The target is Transposase Helix-turn-helix domain-containing protein: MRSIPEQRIAEFQEQDYQLYFGISKLEFDRMLKALHEAYRQEHKRKTRFTKISMMDILILTLIYRYEYRTMESIAKEYEVSLDTIADNIHWVERTLLNADILQTSVTCVYKTN

The starting antibody Fv, with heavy (HC) and light (LC) chains each numbered sequentially: VH: QVQLQESGPGLVKPSETLSLTCTVSGFSLGNYLSHWVRQAPGKGLEWLGVILSRGAASYNTPFTSRLTISVDTSKNQFSLKLSSVTAADTAVYYCARRDGNGNYHWGQGTLVTVSS VL: EIVLTQSPDFQSVTPKEKVTITCRASQSVFKSFHWYQQKPDQSPKLLIKHADELESGIPSRFSGSGSGTDFTLTINSLEAEDAATYYCQQNLLMSLTFGQGTKLEIK

Backbone model:
Amino acid sequence: MRSIPEQRIAEFQEQDYQLYFGISKLEFDRMLKALHEAYRQEHKRKTRFTKISMMDILILTLIYRYEYRTMESIAKEYEVSLDTIADNIHWVERTLLNADILQTSVTCVYKTN
Amino acid sequence: QVQLQESGPGLVKPSETLSLTCTVSGFSLGNYLSHWVRQAPGKGLEWLGVILSRGAASYNTPFTSRLTISVDTSKNQFSLKLSSVTAADTAVYYCARRDGNGNYHWGQGTLVTVSS
Amino acid sequence: EIVLTQSPDFQSVTPKEKVTITCRASQSVFKSFHWYQQKPDQSPKLLIKHADELESGIPSRFSGSGSGTDFTLTINSLEAEDAATYYCQQNLLMSLTFGQGTKLEIK
């Protein structure tokens, strides 16, 4: 899987984070930092080697949670197996919950149908 | 089955506001993406903007000063208002909607003519 | 922001020939990319979704390929009813962009 173009994310202003991810830039950066730290602690001897960058996994998790898109749709669009998408999204969710960053807030409730 | 239907005046005077509504049937709006797209006679498809059920919207750059998209979830509708119209805004206006599986559903389109 | 450029703008084609239309994105859209057919006075009709998945009810002579920035629509034995305008579309991160269109006519 190729990463989301860095130029596009680098151009994001505060409102873009709210619009696309439903969170502030500060919250996004805090989440990303927590994911990097958690991965480093779980794999202390090695640099991360995956098809999906940590930033990409966070972005996909936020899209999944914020827009209630199916994992199948995300997998097709980003050319990743369904199992890989599911494993990474669940890892992000668990990691952010364990770090007390992801809350059980219901400020955004997504419904299909 | 998902159906989308555009409604609104077919004729709008220059400098006035073009107003259209898209009614969705077959399921609730949810958090699916609801788009407005237009096509001037003999021209290509032009994206205008998108709205989510929570009211967050994004607009194509040329329209950011004139365009408002809104949603009424109780009526399963989303709407477009385009202010200060000119003859260049004469087009067929489509509403379109992306579902959670990435499929797009389109309305039939409605012609809006901007003329005195 | 993301620009899609189709080639060619126009093509006049003999029936039974193979037709290829290309679309290039200004930045990677992965497979968040679709092809549409539009006949006069009709809504756009989805042909290919996610770059290479044939939509239900679309004849197998249509196919798509590519990912990232370079995409191709192929009609592998043109029929008279395929005379139409074809559009590429991307929808990465809720933005939506269309190519300028490719008009196919039958000789």

All structures here are models of the target with its binder, and all outcomes are predictions, not measurements.

## Design 1: LC H50R

LC H50R scores below its parent, the starting antibody. The histidine in CDR-L2 rests against target K76. Arginine may bring an unwelcome positive charge beside that lysine, but the model cannot place this variant reliably.

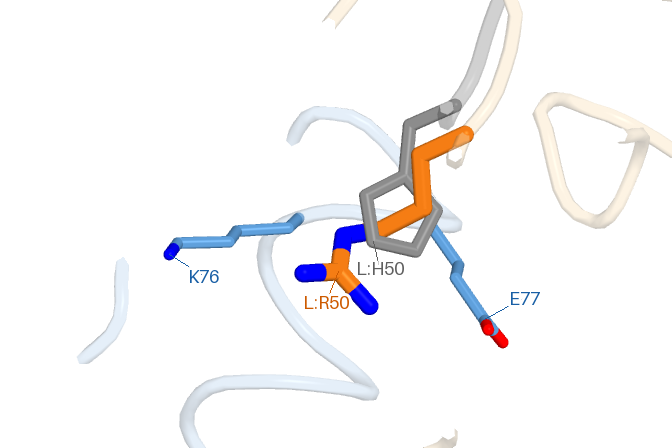
LC H50R beside target K76 and E77, with the old side chain gray, the new one orange and target residues blue. These views use one predicted model apiece and draw its polar contacts as dashes; only those that persist from model to model count as bonds in the text.

## Design 2: HC L52K + HC S58L + LC S32N

HC L52K + HC S58L + LC S32N scores about level with the parent, which stays. In CDR-H2, the lysine keeps leucine's contact with target Y66 and adds hydrogen bonds to the backbone of target L19 and Y20. HC L58 leans on that same pair, which serine only grazed, while LC position 32 stays against target E77. Losses elsewhere, including LC Q27 against target P5, may offset the gains.

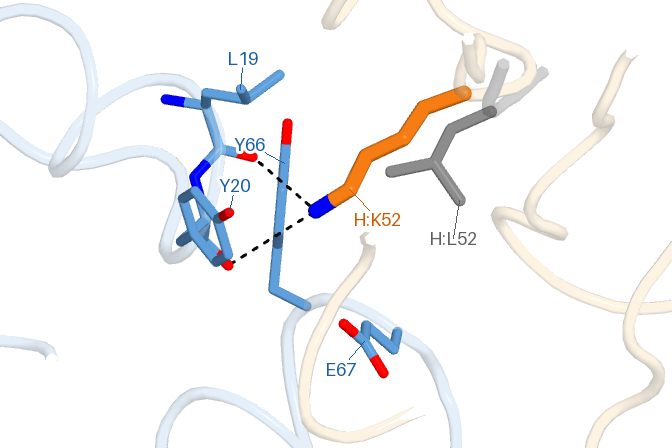
HC L52K with target L19, Y20, Y66 and E67.

## Design 3: HC Y32N + HC S58K + LC K31R

The predicted effect of HC Y32N + HC S58K + LC K31R is negative. Neither HC position makes much contact in the parent, whereas LC K31 in CDR-L1 forms a backbone hydrogen bond with target E77 and touches target E79. With no dependable structure for the variant, the cause stays open.

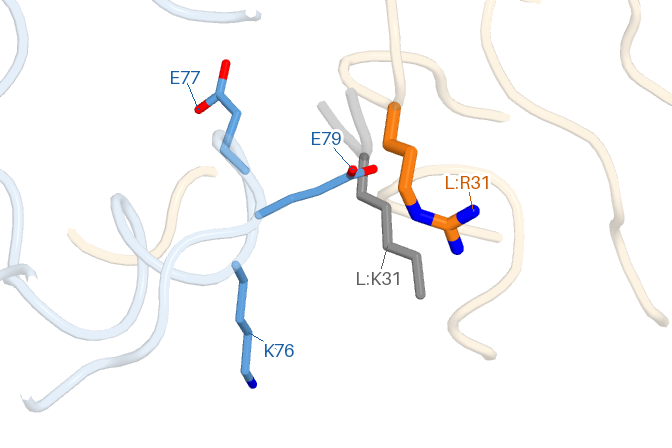
LC K31R with target K76, E77 and E79.

## Design 4: LC L93T

LC L93T is far less likely to bind, by the model. The parent's leucine in CDR-L3 lies against target R8. Threonine is shorter and more polar, so it probably cannot supply the same packing, though the variant's placement is uncertain.

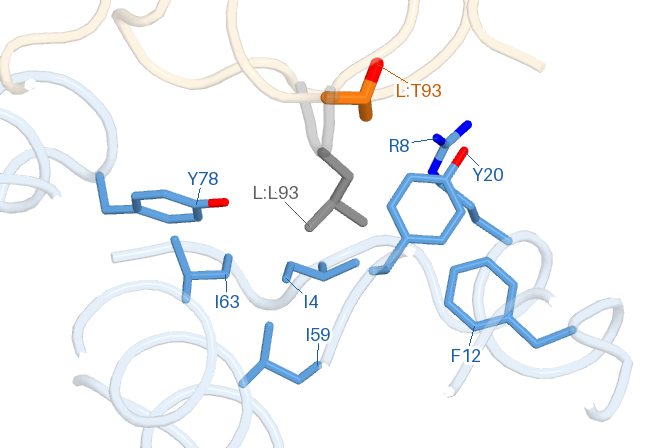
LC L93T laid onto the parent's pose, with target residues including I4, R8 and F12.

## Design 5: LC M94G

LC M94G scores far above the parent and replaces it. Methionine in CDR-L3 presses against target Y20 and E67, while glycine only skims the tyrosine. Contacts appear elsewhere: HC L33 meets target Y20, HC S58 hydrogen-bonds to target D16, and the LC E1 backbone bonds to target E11. Removing the bulky side chain may let both chains settle more closely.

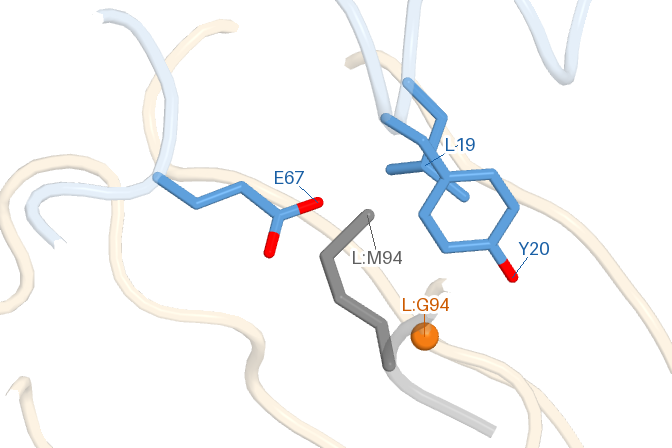
LC M94G with target L19, Y20 and E67.

## Design 6: HC L33Y + HC N101L + LC F30M

HC L33Y + HC N101L + LC F30M scores below the new parent. The tyrosine keeps the contact with target Y20 and adds a hydrogen bond to target E67. However, HC position 101 in CDR-H3 loses its backbone hydrogen bond to target S73, and LC position 30 no longer reaches target R2. Either loss could outweigh the gain.

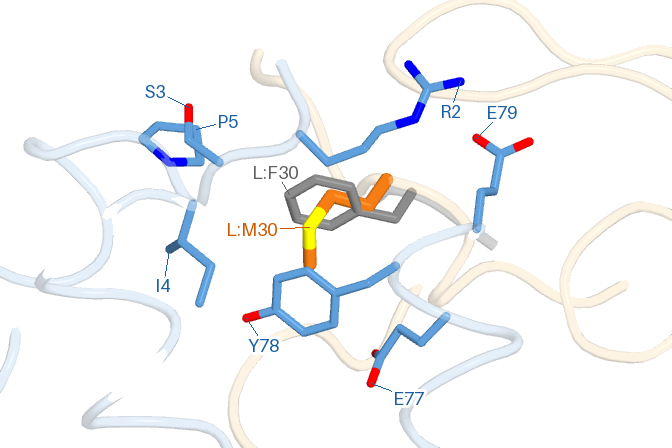
LC F30M with target R2, S3, I4 and Y78.

## Design 7: HC L29S

HC L29S leaves the prediction essentially unchanged and is not kept. This CDR-H1 leucine has no consistent target contact, and serine only brushes target Y68. Nearby, HC N31 trades packing against that tyrosine for a backbone hydrogen bond with it, perhaps an even exchange.

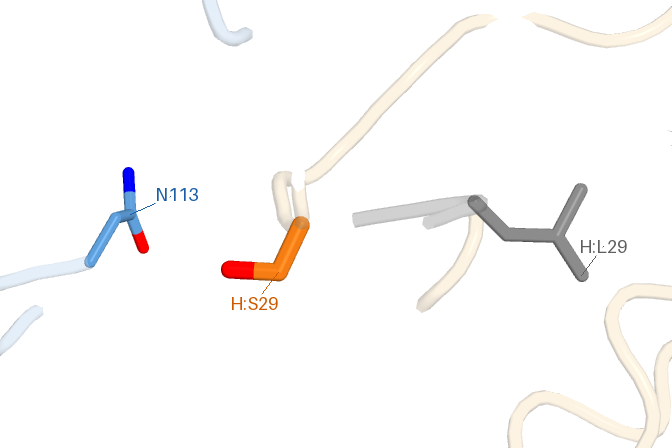
HC L29S with target N113, the parent laid onto the variant's pose.

## Design 8: LC L93D

LC L93D has a strongly negative predicted effect. In this parent, the leucine nestles against target R8 and F12 and makes a backbone hydrogen bond to the arginine. Aspartate might seem a natural partner for arginine, yet no reliable complex emerges. Together with the threonine result, this suggests that the site needs hydrophobic bulk.

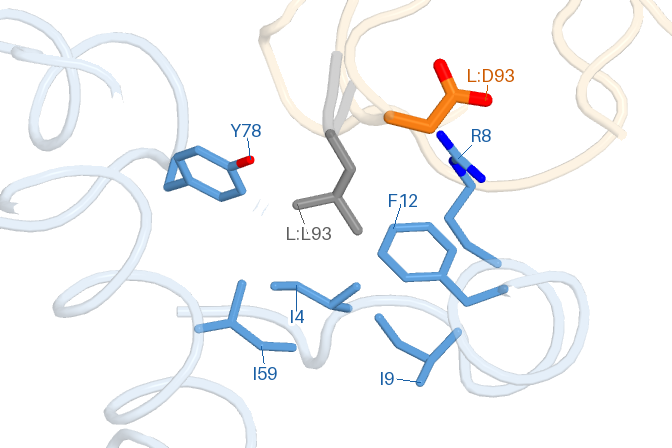
LC L93D laid onto the parent's pose, with target I4, R8, I9 and F12.

## Design 9: LC G94D

With LC G94D, the design scores far below the parent. Aspartate makes fuller contact with target Y20 than glycine does, but puts its negative charge close to target E67. The contacts of HC L33 with target Y20 and HC S58 with target D16 disappear. Both crowding and repulsion are plausible causes.

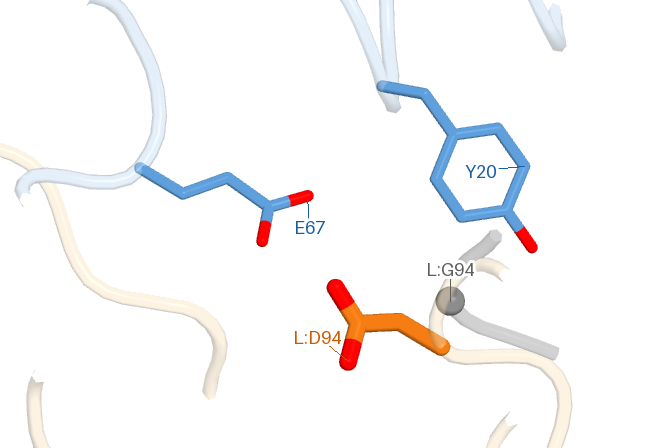
LC G94D with target Y20 and E67.

## Design 10: LC S28A + LC F30Y + LC N91L

By the model, LC S28A + LC F30Y + LC N91L is less likely to bind. The alanine picks up target I4, the tyrosine exchanges target R2 and S3 for P5, and LC position 91 remains at the fringe of target E77. HC S58 also loses its hydrogen bond to target D16. No single change can be blamed.

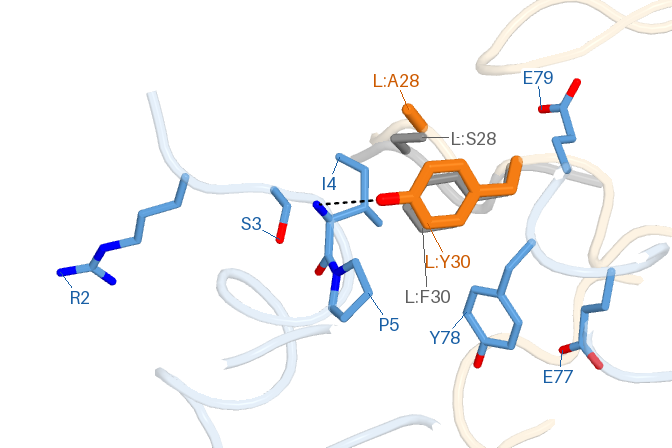
LC S28A + LC F30Y with target R2, S3, I4, P5 and Y78.

## Design 11: HC Y32M + HC L33K + LC K31W

HC Y32M + HC L33K + LC K31W scores far below the parent. Each change replaces an interface residue: HC Y32 touches target Y68, HC L33 touches target Y20, and LC K31 lies along target E77 and E79. Disturbing them together may be too much, but the modeled complex is too uncertain to show what gives way.

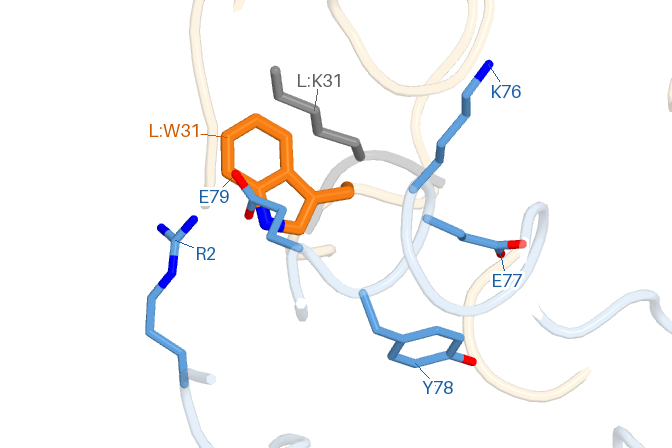
LC K31W laid onto the parent's pose, with target E77, Y78 and E79.

## Design 12: LC F30G

For LC F30G, the predicted effect is large and negative. The CDR-L1 phenylalanine spans target R2, S3, I4 and Y78. Glycine has no side chain to cover this patch, which may be why the model finds no convincing arrangement.

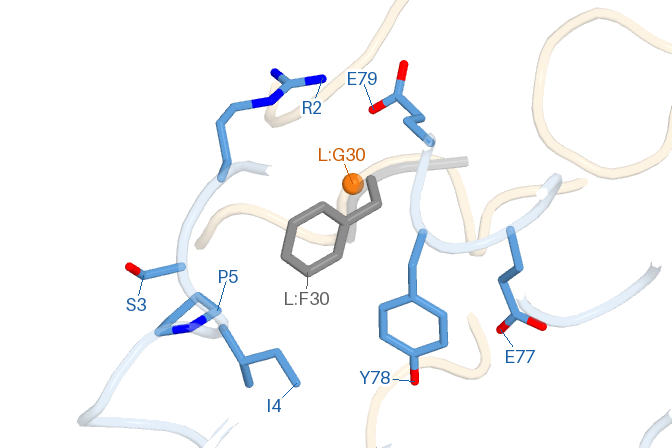
LC F30G laid onto the parent's pose, with target R2, S3, I4 and Y78.

## Design 13: HC R98T

HC R98T scores below the parent. The CDR-H3 arginine forms a salt bridge with target E67 while lying against the similarly charged target R69. Threonine makes no lasting contact, so the salt bridge and packing appear to be worth more than relief from that repulsion.

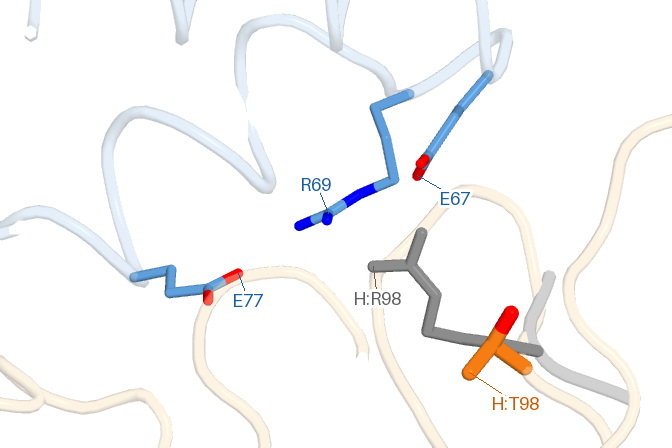
HC R98T with target E67, R69 and E77.

## Design 14: HC L52N

HC L52N is more likely to bind, by the model, and becomes the parent. Leucine sits against target L19 and Y66. Asparagine gives up the tyrosine but hydrogen-bonds to the backbone of target Q18 and L19, and HC R54 gains a bond to the backbone of target G22. A compact amide seems well suited to this exposed backbone. Lysine also made backbone bonds here without a net gain, but it came with other changes.

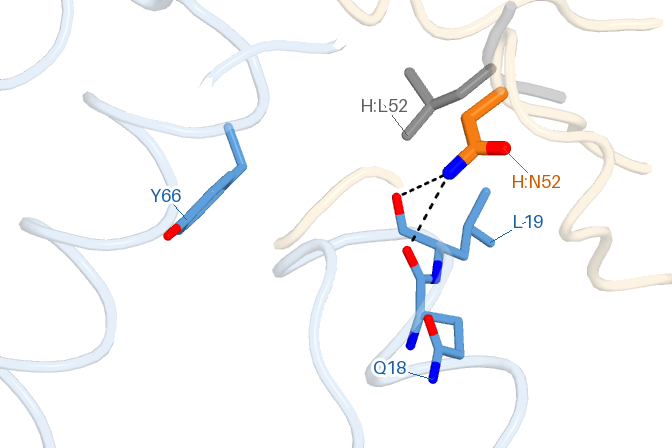
HC L52N with target Q18, L19 and Y66.

## Design 15: HC L29S + LC F30L + LC E55L

The predicted effect of HC L29S + LC F30L + LC E55L is positive, and all three changes carry forward. LC L30 lets go of target S3 but keeps target R2, I4 and Y78. HC S29 again skims target Y68, which gains a backbone hydrogen bond with HC N31 and a contact with HC Y32. LC position 55 has no stable contact before or after, and the bonds to target Q18 and G22 are lost. The serine alone was neutral in an earlier parent, and these mixed contacts do not reveal which change helps.

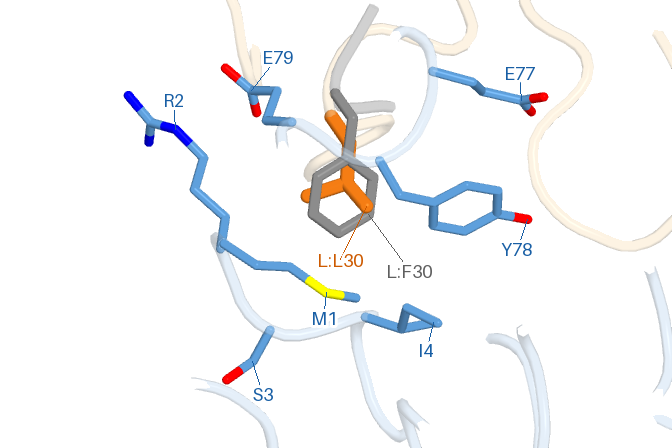
LC F30L with target R2, S3, I4 and Y78.

## Design 16: LC E53W

LC E53W scores about the same as the parent and is not adopted. Tryptophan in CDR-L2 still rests against target K76 but cannot form glutamate's salt bridge. Neighboring LC D52 pairs with that lysine instead, which may compensate.

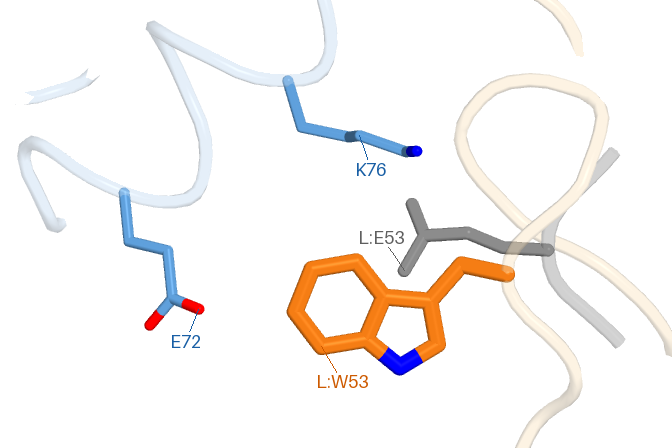
LC E53W with target E72 and K76.

## What this target wants

Design 15 is the best overall and scores far above the start, carrying HC L29S + HC L52N + LC F30L + LC E55L + LC M94G.

Its sequence: VH: QVQLQESGPGLVKPSETLSLTCTVSGFSSGNYLSHWVRQAPGKGLEWLGVINSRGAASYNTPFTSRLTISVDTSKNQFSLKLSSVTAADTAVYYCARRDGNGNYHWGQGTLVTVSS VL: EIVLTQSPDFQSVTPKEKVTITCRASQSVLKSFHWYQQKPDQSPKLLIKHADELLSGIPSRFSGSGSGTDFTLTINSLEAEDAATYYCQQNLLGSLTFGQGTKLEIK

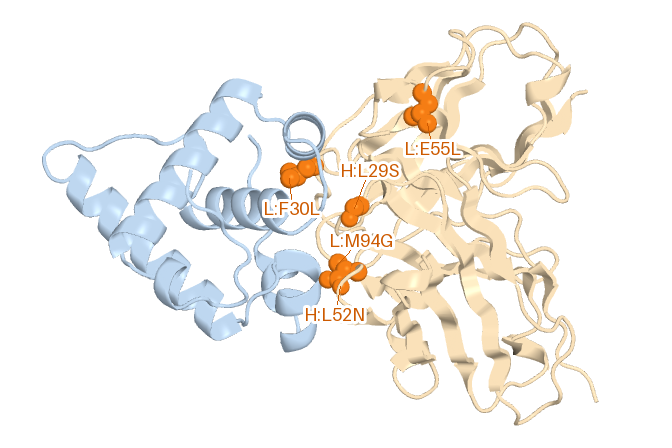
The final complex, with the target pale blue, the binder pale orange and side chains that differ from the start as orange spheres.

On the light chain, the predictions favor hydrophobic side chains at positions 30 and 93. Leucine or phenylalanine at LC 30 covers target R2, I4 and Y78, and leucine at LC 93 meets target I4, I9 and F12. LC 94, beside target Y20 and E67, fares best as glycine. The best design also retains LC K31 along target E77 and E79, and LC H50 against target K76, while the acid at LC 53 appears replaceable.

On the heavy chain, they favor asparagine at HC 52, bonding to the backbone of target L19, and arginine at HC 98, pairing with target E67. HC N31, Y32 and L33 support these by engaging target Y20 and the stretch from Y66 to Y68.

The predictions argue against short polar or acidic residues at LC 93, methionine or aspartate at LC 94, glycine at LC 30, arginine at LC 50 and threonine at HC 98. Overall, they favor a binder that covers the target's hydrophobic patches, offers hydrogen bonds to its exposed backbone and leaves room beside its Y20.